Scientist: The target is a DNA-binding helix-turn-helix domain protein from Syntrophus, possibly just one domain of it.

Its sequence is: MKLKHSVVNSVAQEARTAPAAVAEEVLEKMLEDIATILSTTETGKSRLYDEVLSIVERSLFRIALRRSNHVKSAAAAYLGINRNTFQNKMVKLGIDNHQG

The starting minibinder, 94 residues long, is: SEGLQAAIQIYENILDMMIELLIEFIILIKKKLRQLKRAGDKSKATKKFVRWLKRKLKYYKWLKKASKITLKKQQKLYAIVKAKNEAEKAAENN

What is the site like?

Colleague: It is mostly helical. The target offers hydrophobic residues such as Met30, Ile34 and Ile37 around an acidic Asp33, and a basic stretch with Arg58, Arg62, Arg66 and Arg67. The binder lays two helices against it. All structures and binding outcomes here are computed predictions, not measurements. Each design makes swaps in the best binder so far, the template.

Scientist: Is E20Q a gain, a loss or a wash?

Colleague: A predicted wash. Glu20, in the binder's first helix, forms a salt bridge with target Arg66. Glutamine gives that up but still rests against target Ser59 and Ile63, so this charge seems dispensable.

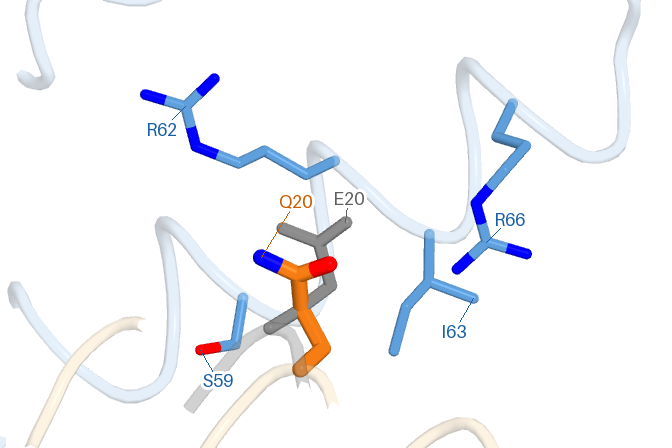
E20Q beside target Ser59, Arg62, Ile63 and Arg66, with the old side chain gray, the new one orange and target residues blue. Dashes in these pictures mark polar contacts in a single prediction; only those that persist from model to model count as bonds in the text.

Scientist: Does a design with N13W, M18V and E20N bind less well than the template?

Colleague: No, it is predicted to bind about as well. In the first helix, Trp13 trades a hydrogen bond to target Arg67 for packing against target Leu60, Ile63, Arg67 and Tyr78, plus a hydrogen bond to that tyrosine. Binder Val18 loses most of methionine's contact, and Asn20 loses the salt bridge. Gains and losses may cancel.

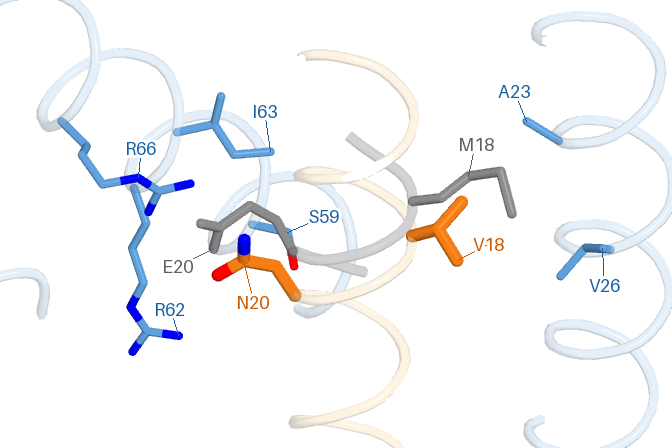
E20N and M18V with target Ala23, Val26, Ser59, Ile63 and Arg66.

Scientist: Is M18I expected to increase affinity?

Colleague: No, little change is expected. Binder Met18 reaches target Ala23 and Val26, while the shorter, branched isoleucine keeps only Ala23. The extra reach appears to matter little.

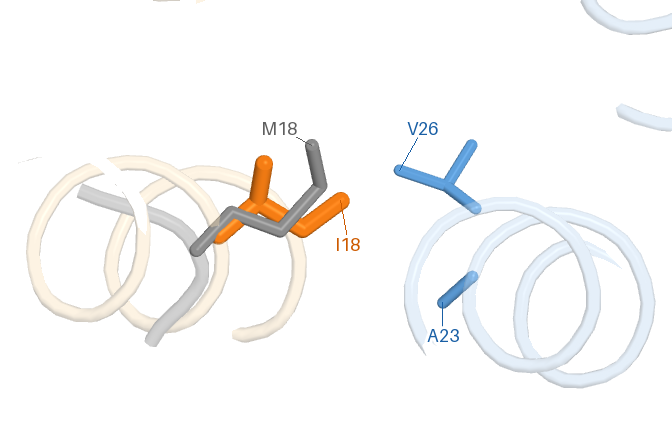
M18I next to target Ala23 and Val26.

Scientist: Assume I14M, F49W and L63G go in. Is binding predicted to drop?

Colleague: No, it's predicted to stay level. Binder Met14 adds contact with target Ala23. In the second helix, Trp49 extends from target Thr40 onto Thr36 and Ile37, while Gly63 leaves target Val26. The larger side chains could be offsetting the lost leucine.

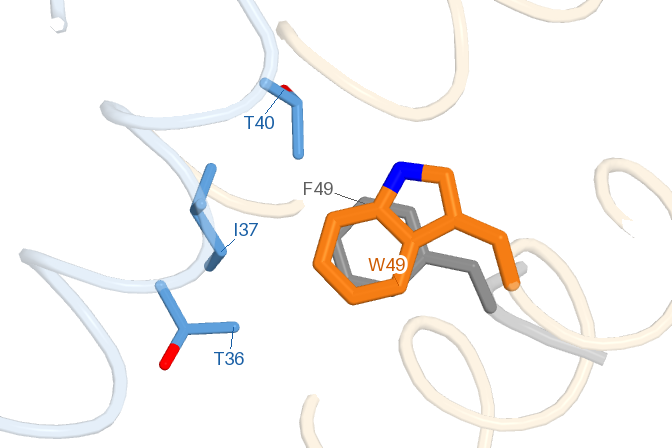
F49W with target Thr36, Ile37 and Thr40.

Scientist: Does the combination of M18F, K56R and Y60F outperform the template?

Colleague: No, they perform alike in the predictions. Binder Phe18 meets target Val26 and Met30 instead of Ala23 and Val26. Binder Arg56 preserves the salt bridge to target Asp33, and Phe60 still lies against that aspartate without tyrosine's hydrogen bond, suggesting the hydroxyl is optional here.

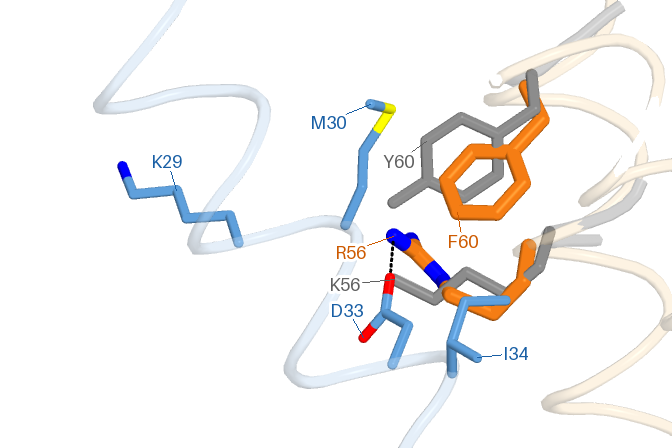
Y60F and K56R with target Lys29, Met30, Asp33 and Ile34.

Scientist: In what direction, if any, would E12I, I14Q and F25L move binding?

Colleague: Sharply upward, as modelled, and this becomes the template. All three sit in the first helix. Binder Phe25 spans target Met30, Asp33, Ile34 and Ile37, whereas leucine keeps just Met30 and Ile34. Binder position 14 moves from target Pro19 and Ala20 to Ala20 and Ala23, and position 12, previously out of contact, grazes target Arg67. Leucine may fit the hydrophobic patch more comfortably than a rigid ring, but no swap can be credited alone.

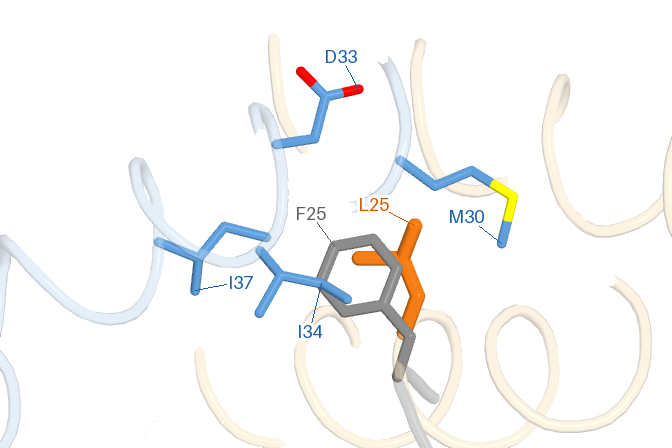
F25L among target Met30, Asp33, Ile34 and Ile37.

Scientist: A quick check on D16N, E20D and L63E: gain, loss or wash?

Colleague: A large predicted loss. First-helix Asp16 pairs with target Arg66 and Arg67, but neutral asparagine only brushes Arg66. Binder Asp20 keeps its salt bridge while losing target Ile63, and binder Glu63 drops a faint contact with target Val26. Neutralizing position 16 is a plausible cause, though the others may contribute.

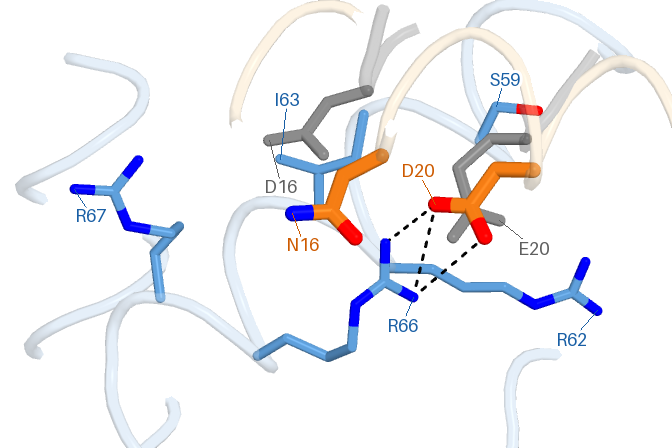
E20D and D16N with target Ser59, Ile63, Arg66 and Arg67.

Scientist: Do Q35E, S67A and T70E make it bind less well?

Colleague: No, computed binding is about the same. Binder position 35 in the first helix and positions 67 and 70 in the second have no lasting target contact before or after, which probably explains their tolerance.

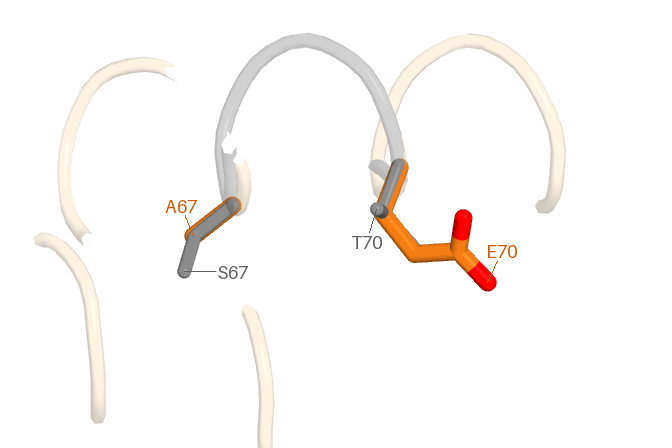
T70E and S67A, with no target residue near enough to draw.

Scientist: Are E20L, Q35L and K56E expected to raise affinity?

Colleague: No, a decrease is expected. Binder Leu20 keeps its packing without the salt bridge, and Leu35 stays clear of the target. Binder Lys56 pairs with target Asp33; glutamate instead pairs with target Lys29 and puts a negative charge beside Asp33. That repulsion may be the cost, though it isn't isolated.

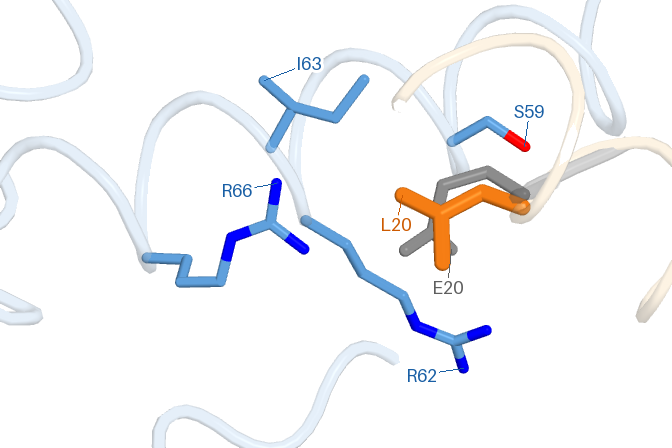
E20L with target Ser59, Arg62, Ile63 and Arg66.

Scientist: Suppose T46A is introduced. Is binding predicted to fall?

Colleague: No, it's predicted to hold steady. Neither threonine nor alanine at this second-helix position stays in touch with the target.

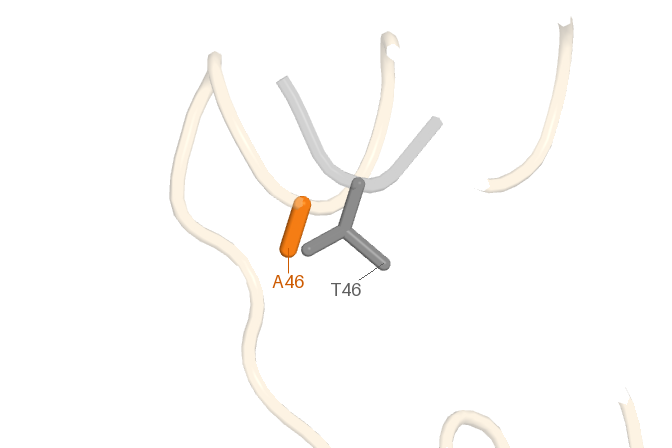
T46A, with no target residue within drawing range.

Scientist: Does L28V outperform the template?

Colleague: No, they are predicted to perform alike. First-helix Leu28 covers target Ile34, Ile37 and Leu38, and the smaller valine reaches only Ile37. The contacts don't explain why that loss is tolerated.

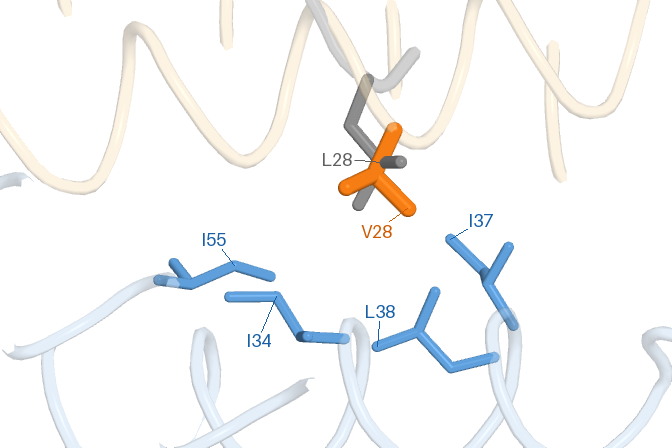
L28V with target Ile34, Ile37, Leu38 and Ile55.

Scientist: Which way, if any, would K56N move binding?

Colleague: Predicted binding stays put. Asparagine only skims target Lys29 and Asp33, removing both lysine's attraction to the aspartate and its repulsion from the target lysine. Those effects may roughly balance.

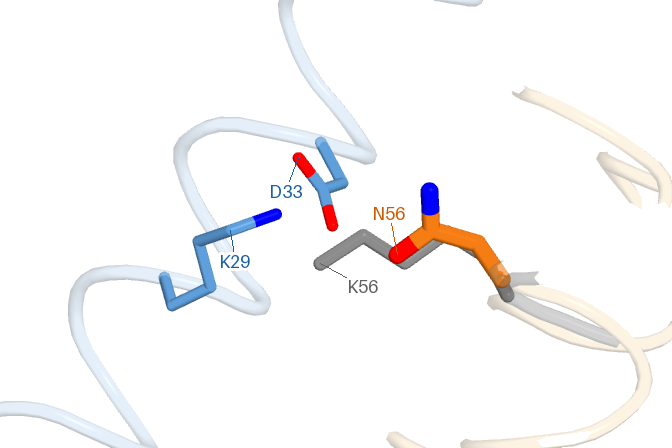
K56N near target Lys29 and Asp33.

Scientist: And D16G: gain, loss or wash?

Colleague: A predicted loss. Glycine forfeits the salt bridges to target Arg66 and Arg67 and most of the packing against Ile63, and neighboring binder residues lose contacts too. This single swap suggests that binder Asp16 matters, although glycine may also loosen the helix.

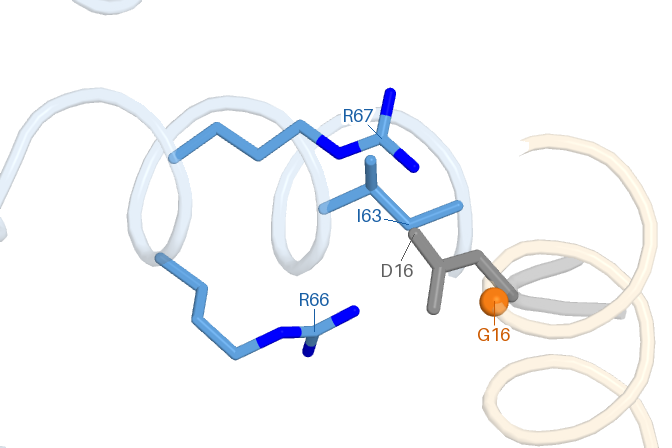
D16G with target Ile63, Arg66 and Arg67.

Scientist: Does the design with Y11I, I12F and L21F bind less well than the template?

Colleague: Yes, far less well by prediction. In the first helix, Ile11 keeps target Pro19 and adds Ala15, while Phe12 still only grazes target Arg67. Binder Leu21 touches target Val56, but phenylalanine also presses into Leu27, Met30, Leu31, Ile34 and Ile55. Meanwhile binder Asp16, Met17 and Met18 each lose a packing partner. The ring may crowd the interface, though the swaps can't be separated.

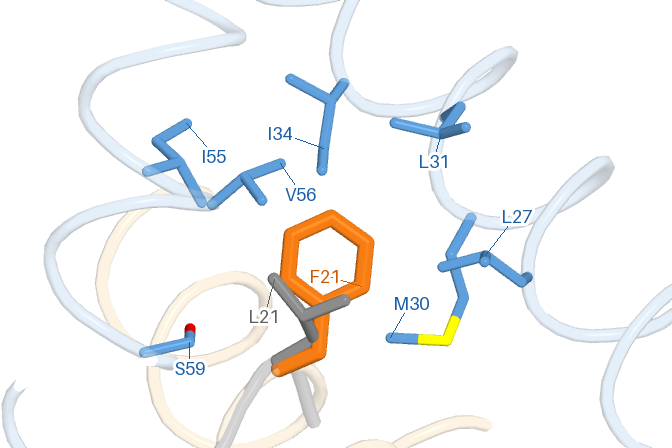
L21F among target Leu27, Met30, Leu31, Ile34, Ile55 and Val56.

Scientist: Should E20Q, E24W and K56V increase affinity?

Colleague: No, a large decrease is expected. First-helix Glu24 forms salt bridges with target Arg58 and Arg62. Tryptophan loses them and lies against target Ile34, Glu51 and Ile55. Binder Gln20 and Val56 retain only glancing contacts, and the whole binder shifts. Since positions 20 and 56 each tolerate a neutral residue separately, E24W is the likeliest cause, but the losses could compound.

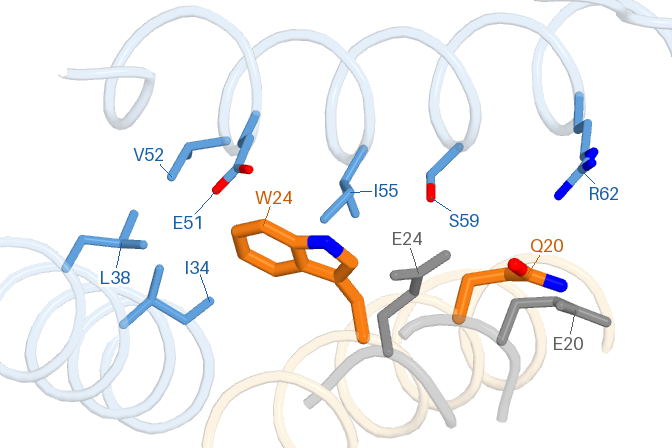
E24W and E20Q, with the old binder overlaid on the new pose, near target Ile34, Glu51, Ile55, Ser59 and Arg62.

Scientist: Assume L22S goes in. Is binding predicted to drop?

Colleague: No, it's predicted to rise, and this becomes the template. First-helix Leu22 leans on target Met30, which serine hardly reaches. Binder Gln14 gains a hydrogen bond to the backbone of target Ala20, and binder Gln14 and Met17 both meet target Leu27, although binder Leu21 leaves target Val56. A smaller side chain may let the helix settle more favorably.

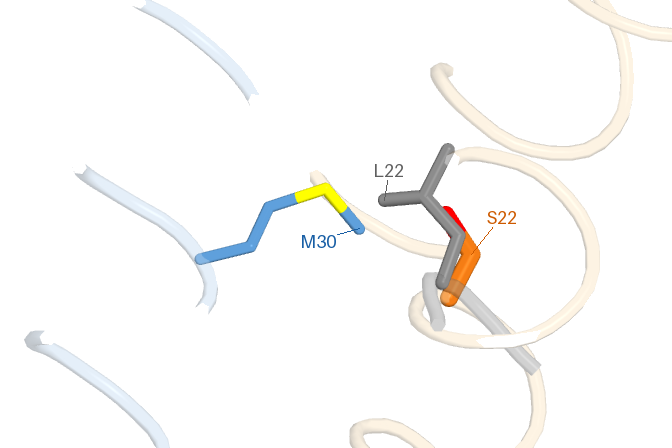
L22S beside target Met30.

Scientist: Does a design with E20Q, S22N and L25K outperform that template?

Colleague: No, it is predicted to underperform by a wide margin. Binder Gln20 loses its salt bridge, and Asn22 makes as little contact as serine. Binder Lys25 still lies against target Met30 and Ile34 and hydrogen bonds to the Met30 backbone. That may poorly repay the cost of putting a charge in a hydrophobic patch, though the other swaps could share the blame.

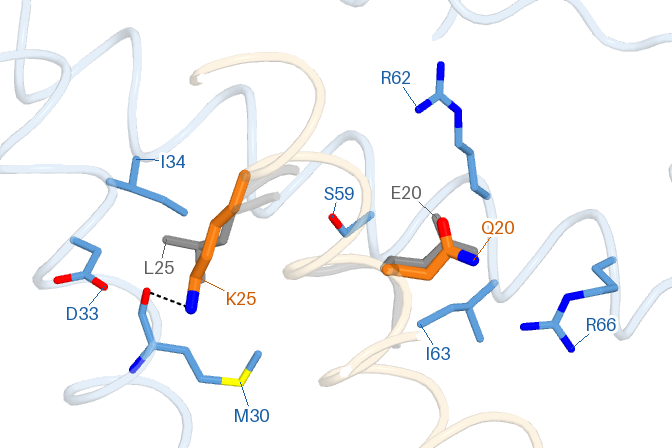
E20Q and L25K with target Met30, Asp33, Ile34, Ser59, Ile63 and Arg66.

Scientist: In what direction would K32N move binding, if at all?

Colleague: In neither direction, as computed. First-helix Lys32 touches target Ile37 and hydrogen bonds to both the side chain and backbone of Thr40. Asparagine keeps all but the backbone bond, which seems sufficient.

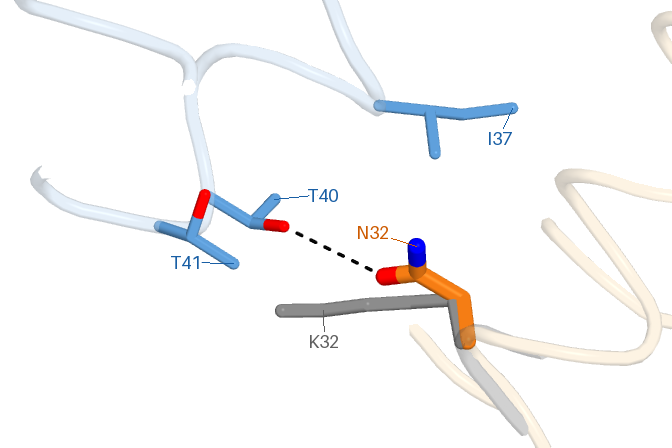
K32N with target Ile37, Thr40 and Thr41.

Scientist: Is I29L a gain, a loss or a wash?

Colleague: A predicted wash. Both of these similarly sized hydrophobic residues meet target Ile37 from the first helix. Binder Leu53 loses its own contact with that isoleucine at no apparent cost.

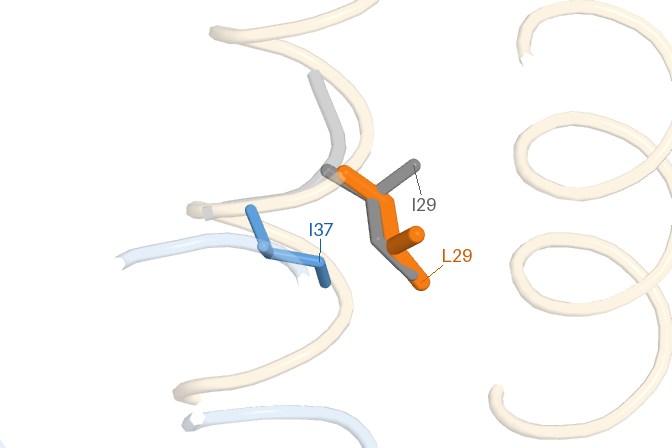
I29L next to target Ile37.

Scientist: Which design comes out best overall?

Colleague: The one carrying E12I, I14Q, L22S and F25L, which is predicted to bind far better than the start, with a confidently modelled interface.

Its sequence is: SEGLQAAIQIYINQLDMMIELSIELIILIKKKLRQLKRAGDKSKATKKFVRWLKRKLKYYKWLKKASKITLKKQQKLYAIVKAKNEAEKAAENN

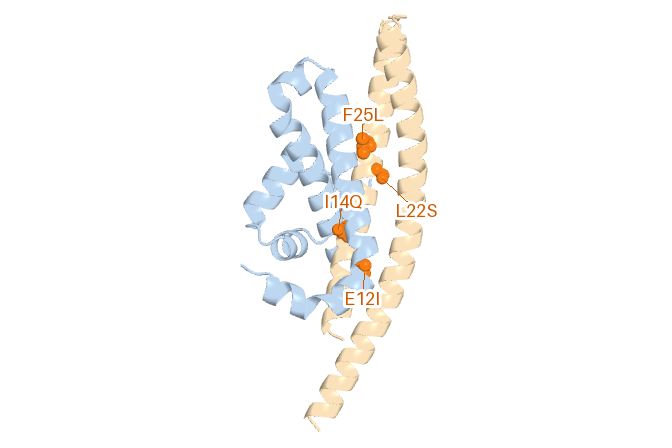
The whole final complex, with the target pale blue, the binder pale orange and side chains that differ from the start as orange spheres.

Scientist: So what does this target want from a binder?

Colleague: The predictions favor a first helix that presents acids to the target's arginines and moderately sized hydrophobic residues to its nonpolar surface. Among the binder's acids, Asp16 has the most direct support, Glu24 probably matters, and Glu20 can lose its charge alone. Binder Met17, Met18, Leu21, Leu25 and Leu28 supply the central packing, with latitude at 18 and 28. Small serine is favored over leucine at 22, while Ile12, Gln14 and Leu25 are favored as a group. The binder's second helix covers the area around target Asp33 and Ile37 with Trp52, Leu53 and Tyr60, and its position 56 need not be positive.

The predictions argue against glycine at binder position 16. Less certainly, because these swaps come in combinations, they also disfavor neutralizing 16, bulky rings at 21 or 24, lysine at 25 and an acid at 56. Fit and matching chemistry appear to count for more than simply touching more of the target.